Side-chain substitutions in a minibinder against a DUF3892 protein

Our target is a DUF3892 domain-containing protein from Bacillaceae.

Here is the target sequence: MDKDEIISVHRNHSGDIISFRTSQGRFISYRKALLEAQNEQISGVNLIESDEGQPLFNHEEFDELPSFY

And here is the minibinder we start from: SNIKREILATINELEAELKAQGKYSKSKRRMKRAVEKAVKAESSSLMQNAAEALSKEAEKEKSVRIKKIFDRLFEKMLEFLDILDAQ

Folding the sequences together gives this model.
């Protein structure tokens, strides 16, 4: 019963995180990753809440992850 | 839809740039075919396979110009996946 988790990221040349790869081998957009984290479909990430109540990732959590290209 | 046309236009732009730099290989042709097949089938699993093939080919390339086209294509493919998953 292995829950999917984020294992790598892709950043654009400006350093912005644009997508993730999961342990089950899926590539997902940033927006999809937020939705899945909210629905508890992926583990190992912490959501924080904006002043407007919108979910956000703490991007520092991804600093040590490898890039997949 | 608009996203399907954008993906196909971008893969054609990528092919043209790869050819112009003498870098269009058999593995790049297989990647292009995988992208086209995934778009036509509107299949999340085929699109995931195509995304993996694309990432492996992008990793091989050093040209910033080529990598930027790869990035744009990859982002559009993930946008398509978001749309498919929402259905």
């Amino acid at each position: 019963m292995d829950k999917d988790e984020i294992i790598s990221v892709h950043r654009n040349h400006s350093g912005d995180i644009i997508s993730f790869r999961t342990s089950q081998g899926r590539f997902i957009s940033y927006r999809k990753a937020l939705l899945e984290a909210q629905n508890e479909q992926i583990s190992g990430v912490n959501l924080i809440e904006s002043d407007e109540g919108q979910p956000l990732f703490n991007h520092e959590e991804f600093d040590e992850l490898p890039s997949f290209y | 839809s608009n996203i399907k046309r954008e993906i196909l236009a971008t893969i054609n732009e990528l092919e043209a740039e790869l050819k112009a730099q003498g870098k269009y290989s058999k593995s790049k042709r297989r990647m292009k075919r995988a992208v086209e097949k995934a778009v036509k089938a509107e299949s999340s699993s085929l699109m995931q396979n195509a995304a993996e093939a694309l990432s492996k080919e992008a990793e091989k390339e050093k040209s910033v110009r080529i990598k930027k086209i790869f990035d744009r294509l990859f982002e559009k493919m993930l946008e398509f996946l978001d749309i498919l998953d929402a259905q």

Every structure and binding effect I describe is computed, and none has been measured.

We begin with two substitutions in the binder's third helix, S55V and E59Q. Engineered into the starting design, they are predicted to tighten binding. Ser55 rests against the target's Tyr69, whereas valine also reaches its Phe27 and Phe68, plausibly because a branched, nonpolar side chain suits those rings. Glu59 hardly meets the target, but Gln59 lies against Tyr69 and hydrogen bonds to the backbone of Phe68. This mutant alone cannot divide the credit. We keep both changes, and it becomes the parent, meaning the best design so far, against which we judge new mutants.

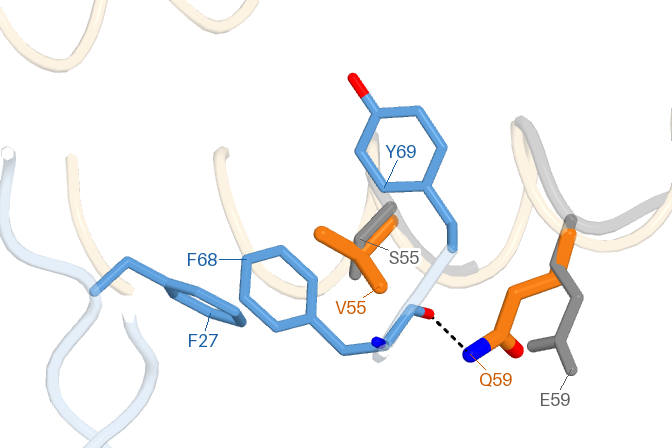
S55V and E59Q with target Phe27, Phe68 and Tyr69, showing old side chains in gray, new ones in orange and target residues in blue. Here and below, any dashes link polar atoms that lie close in one sampled model; the text follows the consensus of the predictions, so the two can differ.

Next comes D82E, in the binder's fourth helix. My guess, from the prediction, is that it weakens binding. Both acids hydrogen bond to the target's Ser29 and form a salt bridge with its Arg31, while the packing moves from Arg31 to neighboring Lys32. The longer chain may fit less comfortably, but these contacts do not really explain the loss.

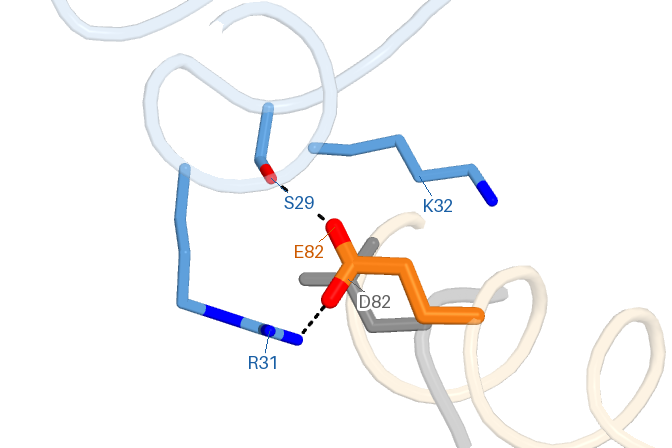
D82E beside target Ser29, Arg31 and Lys32.

The F74K substitution, in the same helix, severely compromises predicted affinity. Phe74 sits among the target's Phe27, Phe68 and Tyr69, and with lysine there, the binder has no reliable modelled position on the target. I infer that this sheltered spot is a poor home for a flexible, charged side chain.

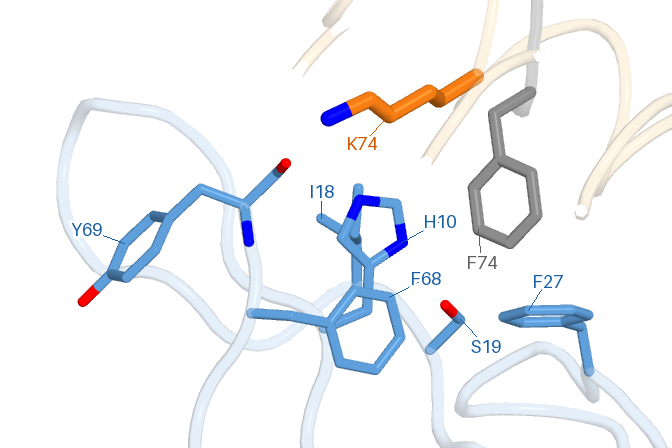
F74K among target His10, Ile18, Ser19, Phe27, Phe68 and Tyr69.

D85Y, near the end of that helix, leaves the binder's modelled hold looser than the parent's. Aspartate and tyrosine both lie against the target's Lys32, and the binder's Gln48 even gains a contact with target Phe27. The parent shows no salt bridge here, but a negative charge near that lysine may still be useful.

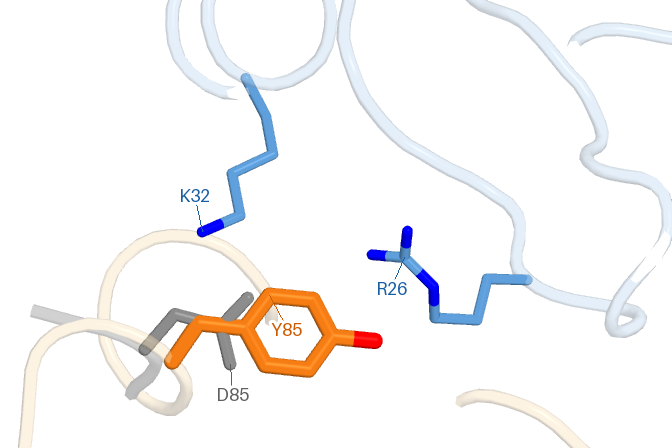
D85Y with target Arg26 and Lys32.

Now take F74L and D85L together. Engineered into the parent, they are predicted to loosen binding greatly. In the parent, Phe74 meets the target's aromatic cluster and Asp85 meets its Lys32, but the mutant yields no trustworthy complex to inspect. We have removed a ring and a charge at once, so I cannot blame either alone.

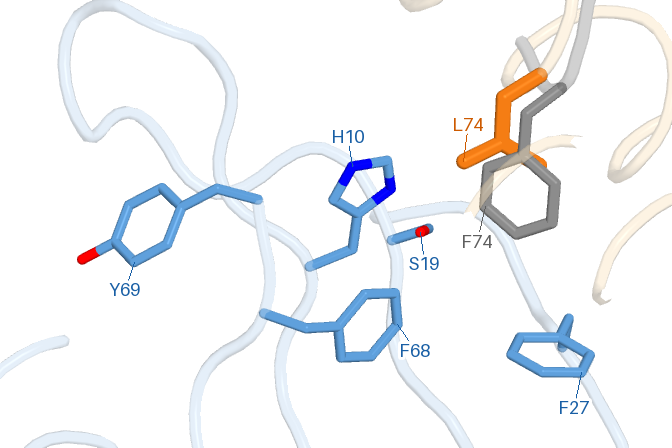
F74L with target His10, Ser19, Phe27, Phe68 and Tyr69.

What about L78F, also on the fourth helix? Going by the computation, my guess is that it weakens binding a great deal. Leu78 lies across the target's Phe27, Ile28 and Ser29, and phenylalanine adds Ser19. The binder gains some contacts elsewhere too, but its Gln48 loses target Arg26, its Val55 loses Tyr69 and its Phe74 loses Phe27. The larger ring seems to make room for itself at its neighbors' expense.

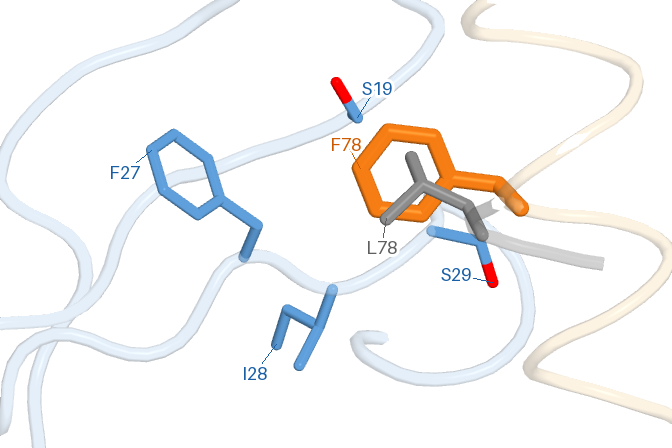
L78F against target Ser19, Phe27, Ile28 and Ser29.

The F74Y substitution is expected to leave affinity about where it is. Tyrosine keeps the contacts with the target's Phe27, Phe68 and Tyr69, reaches His10 and Ser19, and hydrogen bonds to that serine. A hydroxyl must shed water to enter an interface, so the new bond may only repay that cost. We stay with the parent.

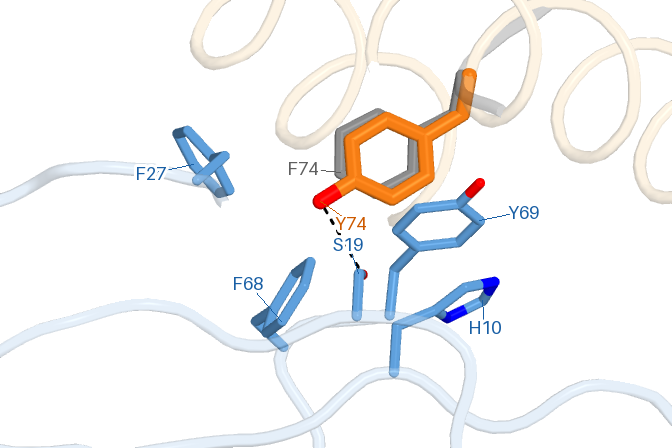
F74Y with target His10, Ser19, Phe27, Phe68 and Tyr69.

V55S, which restores the original serine while keeping Gln59, leaves the predicted hold looser than the parent's. Valine nestles against the target's Phe27, Phe68 and Tyr69, which serine only grazes, and the binder's Leu78 also loses target Ile28. This isolates one half of our opening pair, and suggests that nonpolar packing at position 55 helps in its own right.

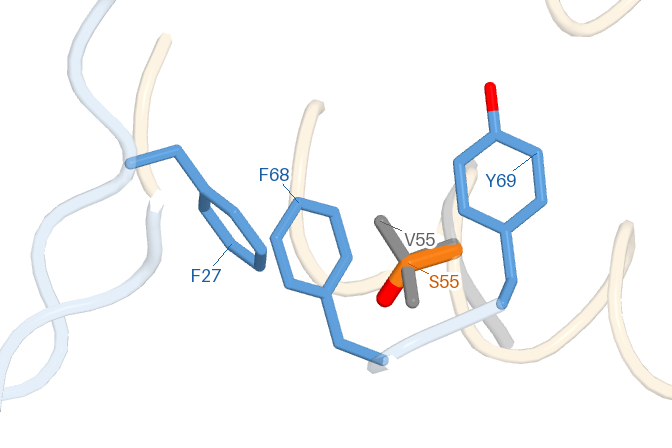
V55S beside target Phe27, Phe68 and Tyr69.

We return to F74L, this time with D85E. Built into the parent, the pair roughly preserves predicted binding. Leu74 retains only target Phe68 from the aromatic cluster, while Glu85 forms a salt bridge with target Lys32. Elsewhere the binder's Phe70 engages target Tyr69 and its Asp71 meets His10, though its Asp82 loses the salt bridge to Arg31. So leucine at 74 can be tolerated, and comparison with the earlier pair favors an acid over leucine at 85. Neither substitution is carried forward.

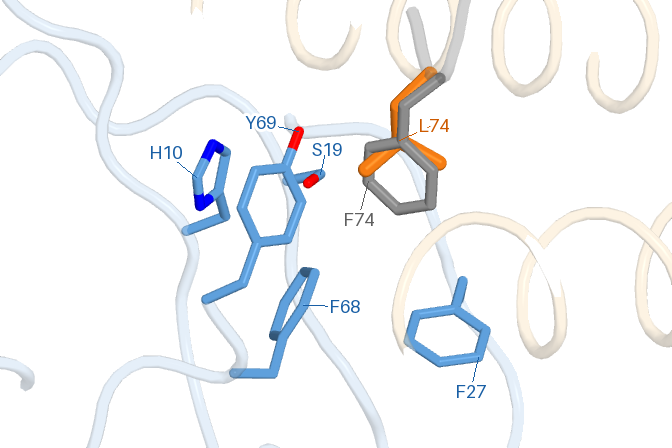
F74L amid target His10, Ser19, Phe27, Phe68 and Tyr69.

Back on the third helix, we have A58K. My reading of the prediction is that it strengthens binding. Alanine simply touches the target's Tyr69, while lysine keeps that contact and extends to hydrogen bond with target His10. Its long stem and polar tip seem suited to serving both. The surroundings shift as well: the binder's Asp71 and Phe74 gain target Ile18, and Phe74 gains His10, while its Val55 and Gln59 let go of Tyr69 and Gln59 loses its backbone hydrogen bond. This mutant is our new parent.

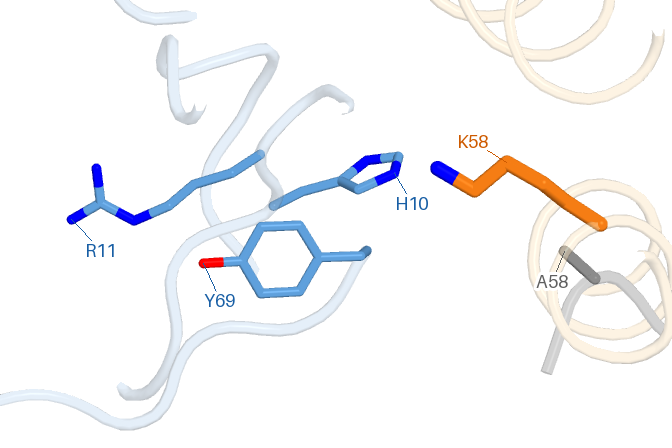
A58K with target His10, Arg11 and Tyr69.

The D71K and E75V substitutions, together on the fourth helix, sharply compromise computed affinity. Both original acids rest against the target's Ile18, and without them the binder cannot be placed with any confidence. Reversing one charge and removing another may upset this face of the helix, but I cannot separate the two effects.

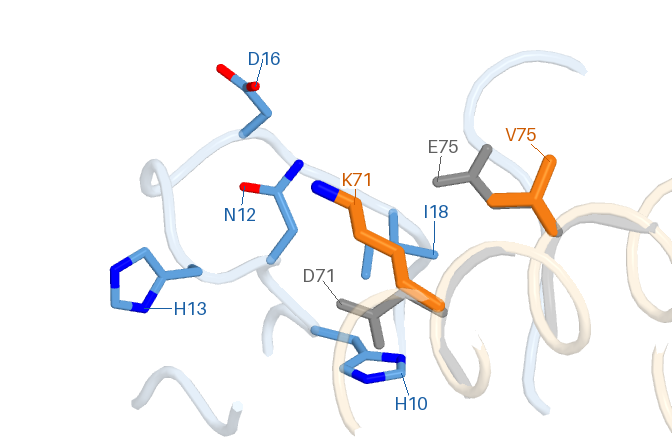
D71K and E75V, laid onto the parent's pose, with target His10, Asn12, His13, Asp16 and Ile18.

D71E leaves the binder with a looser predicted grip than the parent has. Glutamate trades aspartate's contact with target Ile18 for a hydrogen bond to target His10. Despite gains at the binder's Gln48 and Lys58, its Phe74 and Glu75 also come off Ile18, and its Val64 leaves target His13. The charge is unchanged, so I suspect that the extra length disturbs the packing.

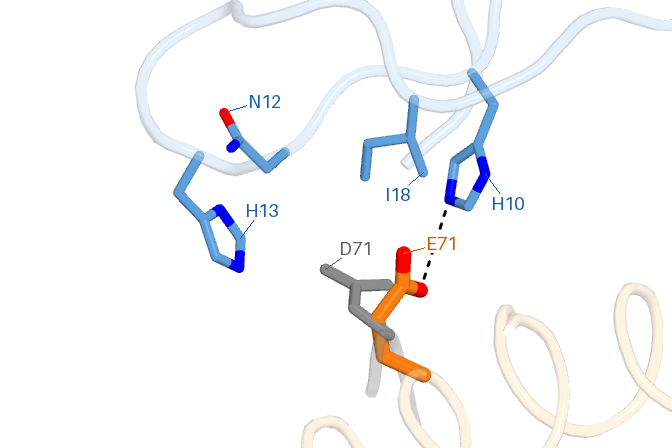
D71E near target His10, Asn12, His13 and Ile18.

Engineered into the parent, V64Q is expected to loosen binding. Val64, early in the fourth helix, leans on His13 in a target loop, and glutamine scarcely reaches that ring. A compact, nonpolar side chain probably offers the histidine a better surface than a flexible amide does.

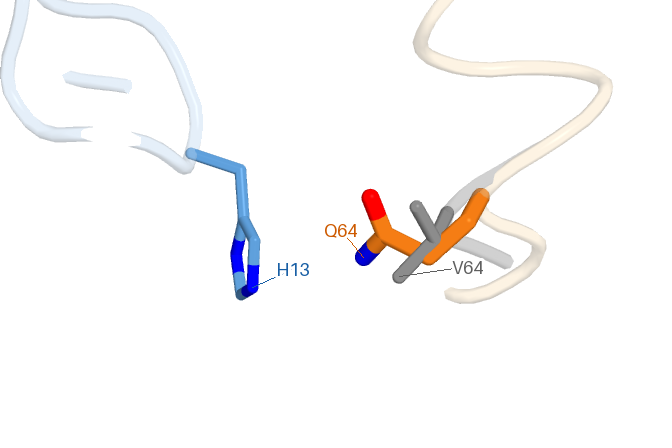
V64Q beside target His13.

Now consider D71G with L78Y. My guess, on the computed evidence, is that they weaken binding drastically. In the parent both positions touch the target's Ile18, and Leu78 also spans its Ser19, Phe27, Ile28 and Ser29. No dependable bound arrangement emerges for the mutant. Another ring at 78 recalls L78F, but glycine can destabilize a helix, so either could be responsible.

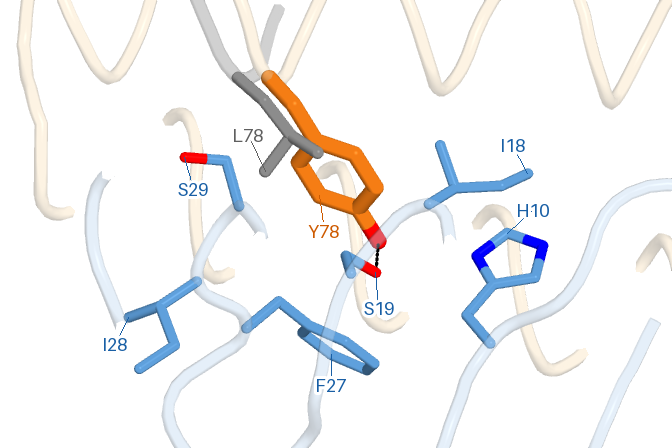
L78Y with target His10, Ile18, Ser19, Phe27, Ile28 and Ser29.

The K58M substitution badly compromises predicted affinity. Lys58 hydrogen bonds to the target's His10 and lies along its Tyr69, whereas methionine merely brushes His10. The binder's Val64 also loses target His13, and its Asp71 and Phe74 lose Ile18. Methionine is nearly as long as lysine, so I infer that the benefit of lysine depends on its charged amino tip.

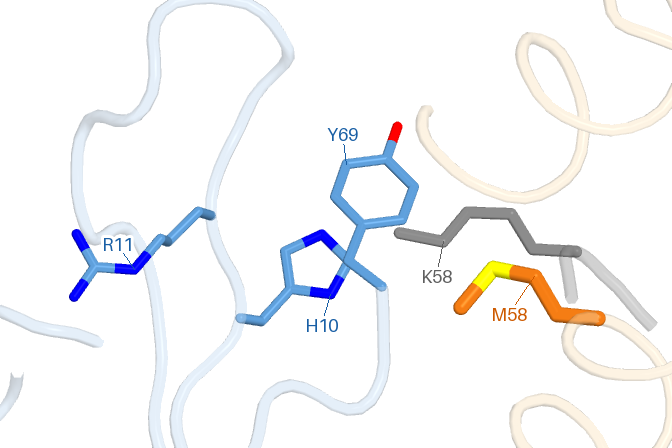
K58M with target His10, Arg11 and Tyr69.

Q48S and Q59H, both on the third helix, leave the modelled hold far looser than the parent's. Gln48 rests on the target's Arg26 and hydrogen bonds to the backbone of its Phe27. The mutant sits differently on the target, with Ser48 against target Arg31 and His59 just skimming target Gln38. Serine may be too short to keep the backbone bond, although the histidine could also contribute.

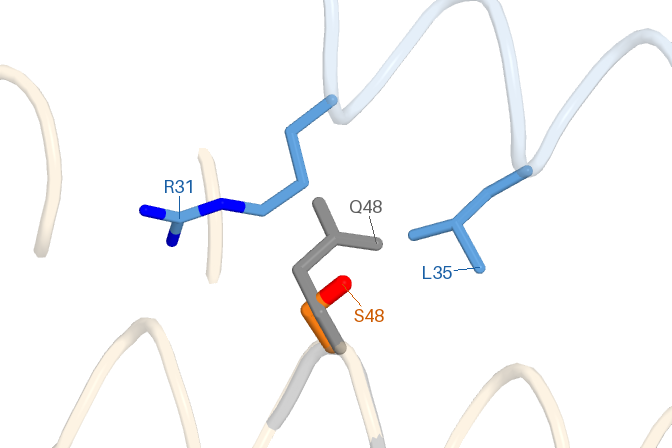
Q48S with target Arg31 and Leu35, with the old binder laid onto the new pose.

Engineered into the parent, F74H is predicted to tighten binding. In this parent, Phe74 contacts the target's His10, Ile18, Ser19 and Phe27. Histidine still packs against His10, Ile18 and Phe27, and adds hydrogen bonds to His10 and Ser19. The binder's Lys67 also gains a hydrogen bond to the backbone of target Tyr69, while its Leu78 loses Ile18. A compact ring with polar nitrogens seems to match this partly polar site. Tyrosine also bonds to Ser19 without a net gain, but it is larger and sits in a different parent. We carry His74 forward.

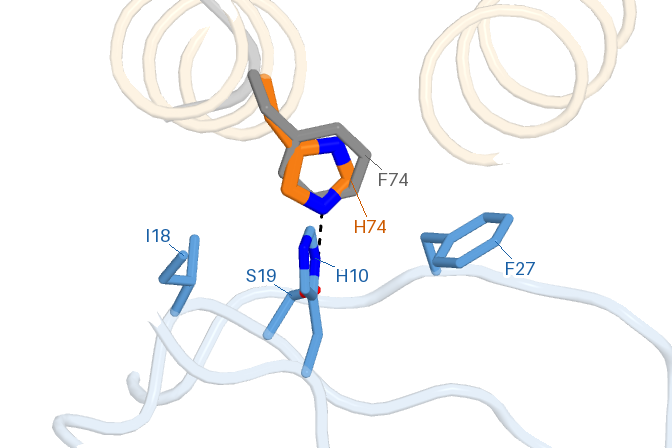
F74H among target His10, Ile18, Ser19 and Phe27.

Then we have H74Q with L81M, both on the fourth helix. From the prediction, my guess is that they weaken binding substantially. Glutamine loses histidine's hydrogen bonds to target His10 and Ser19 and only grazes Ile18, while either residue at 81 makes little contact with target Phe27. Despite some gains elsewhere, the binder's Val55, Lys67 and Leu78 lose target Phe68, Tyr69 and Phe27, respectively. The contacts make me suspect the missing ring, but L81M is not tested separately.

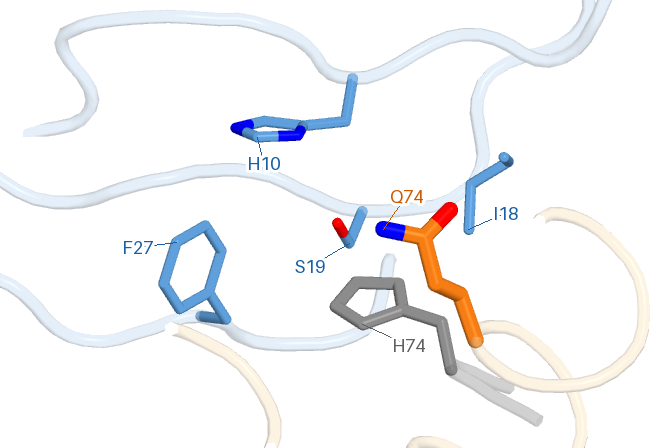
H74Q with target His10, Ile18, Ser19 and Phe27.

The best design overall therefore carries S55V, A58K, E59Q and F74H. It is predicted to bind far better than the starting design, and its interface is modelled with confidence.

Here is its sequence: SNIKREILATINELEAELKAQGKYSKSKRRMKRAVEKAVKAESSSLMQNAAEALVKEKQKEKSVRIKKIFDRLHEKMLEFLDILDAQ

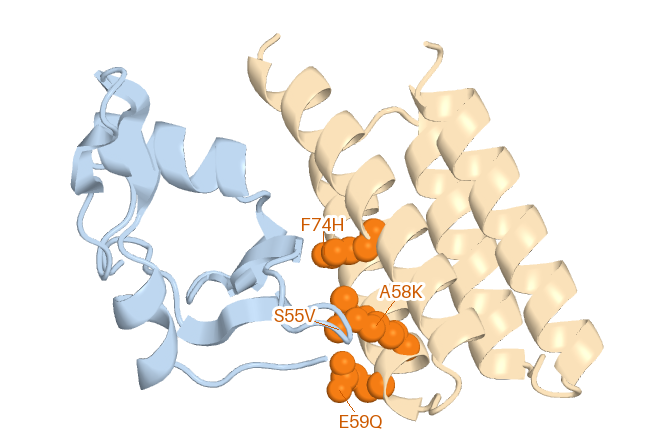
The whole final complex, with the target in pale blue, the binder in pale orange and the side chains that differ from the start as orange spheres.

So what does this target want? On the binder's third helix, the predictions favor a small nonpolar residue, Val55, against the target's Phe27 and Phe68, and a long hydrogen bond donor, Lys58, reaching its His10 and Tyr69. They also suggest keeping Gln48 for its bond to the target's backbone, though that evidence comes from a double mutant. Gln59 comes along without a demonstrated benefit of its own.

On the fourth helix, they favor a small polar ring, His74, beside target His10 and Ser19, with aliphatic Leu78 over target Phe27 and Val64 against target His13. They prefer aspartate to glutamate at 71 and 82, and an acid at 85 near target Lys32. They argue against lysine at 74, a bulky ring at 78, methionine at 58, and the polar replacements tried at 55 and 64. Across these models, a new contact is not enough by itself, and we have to ask what it costs the side chains around it.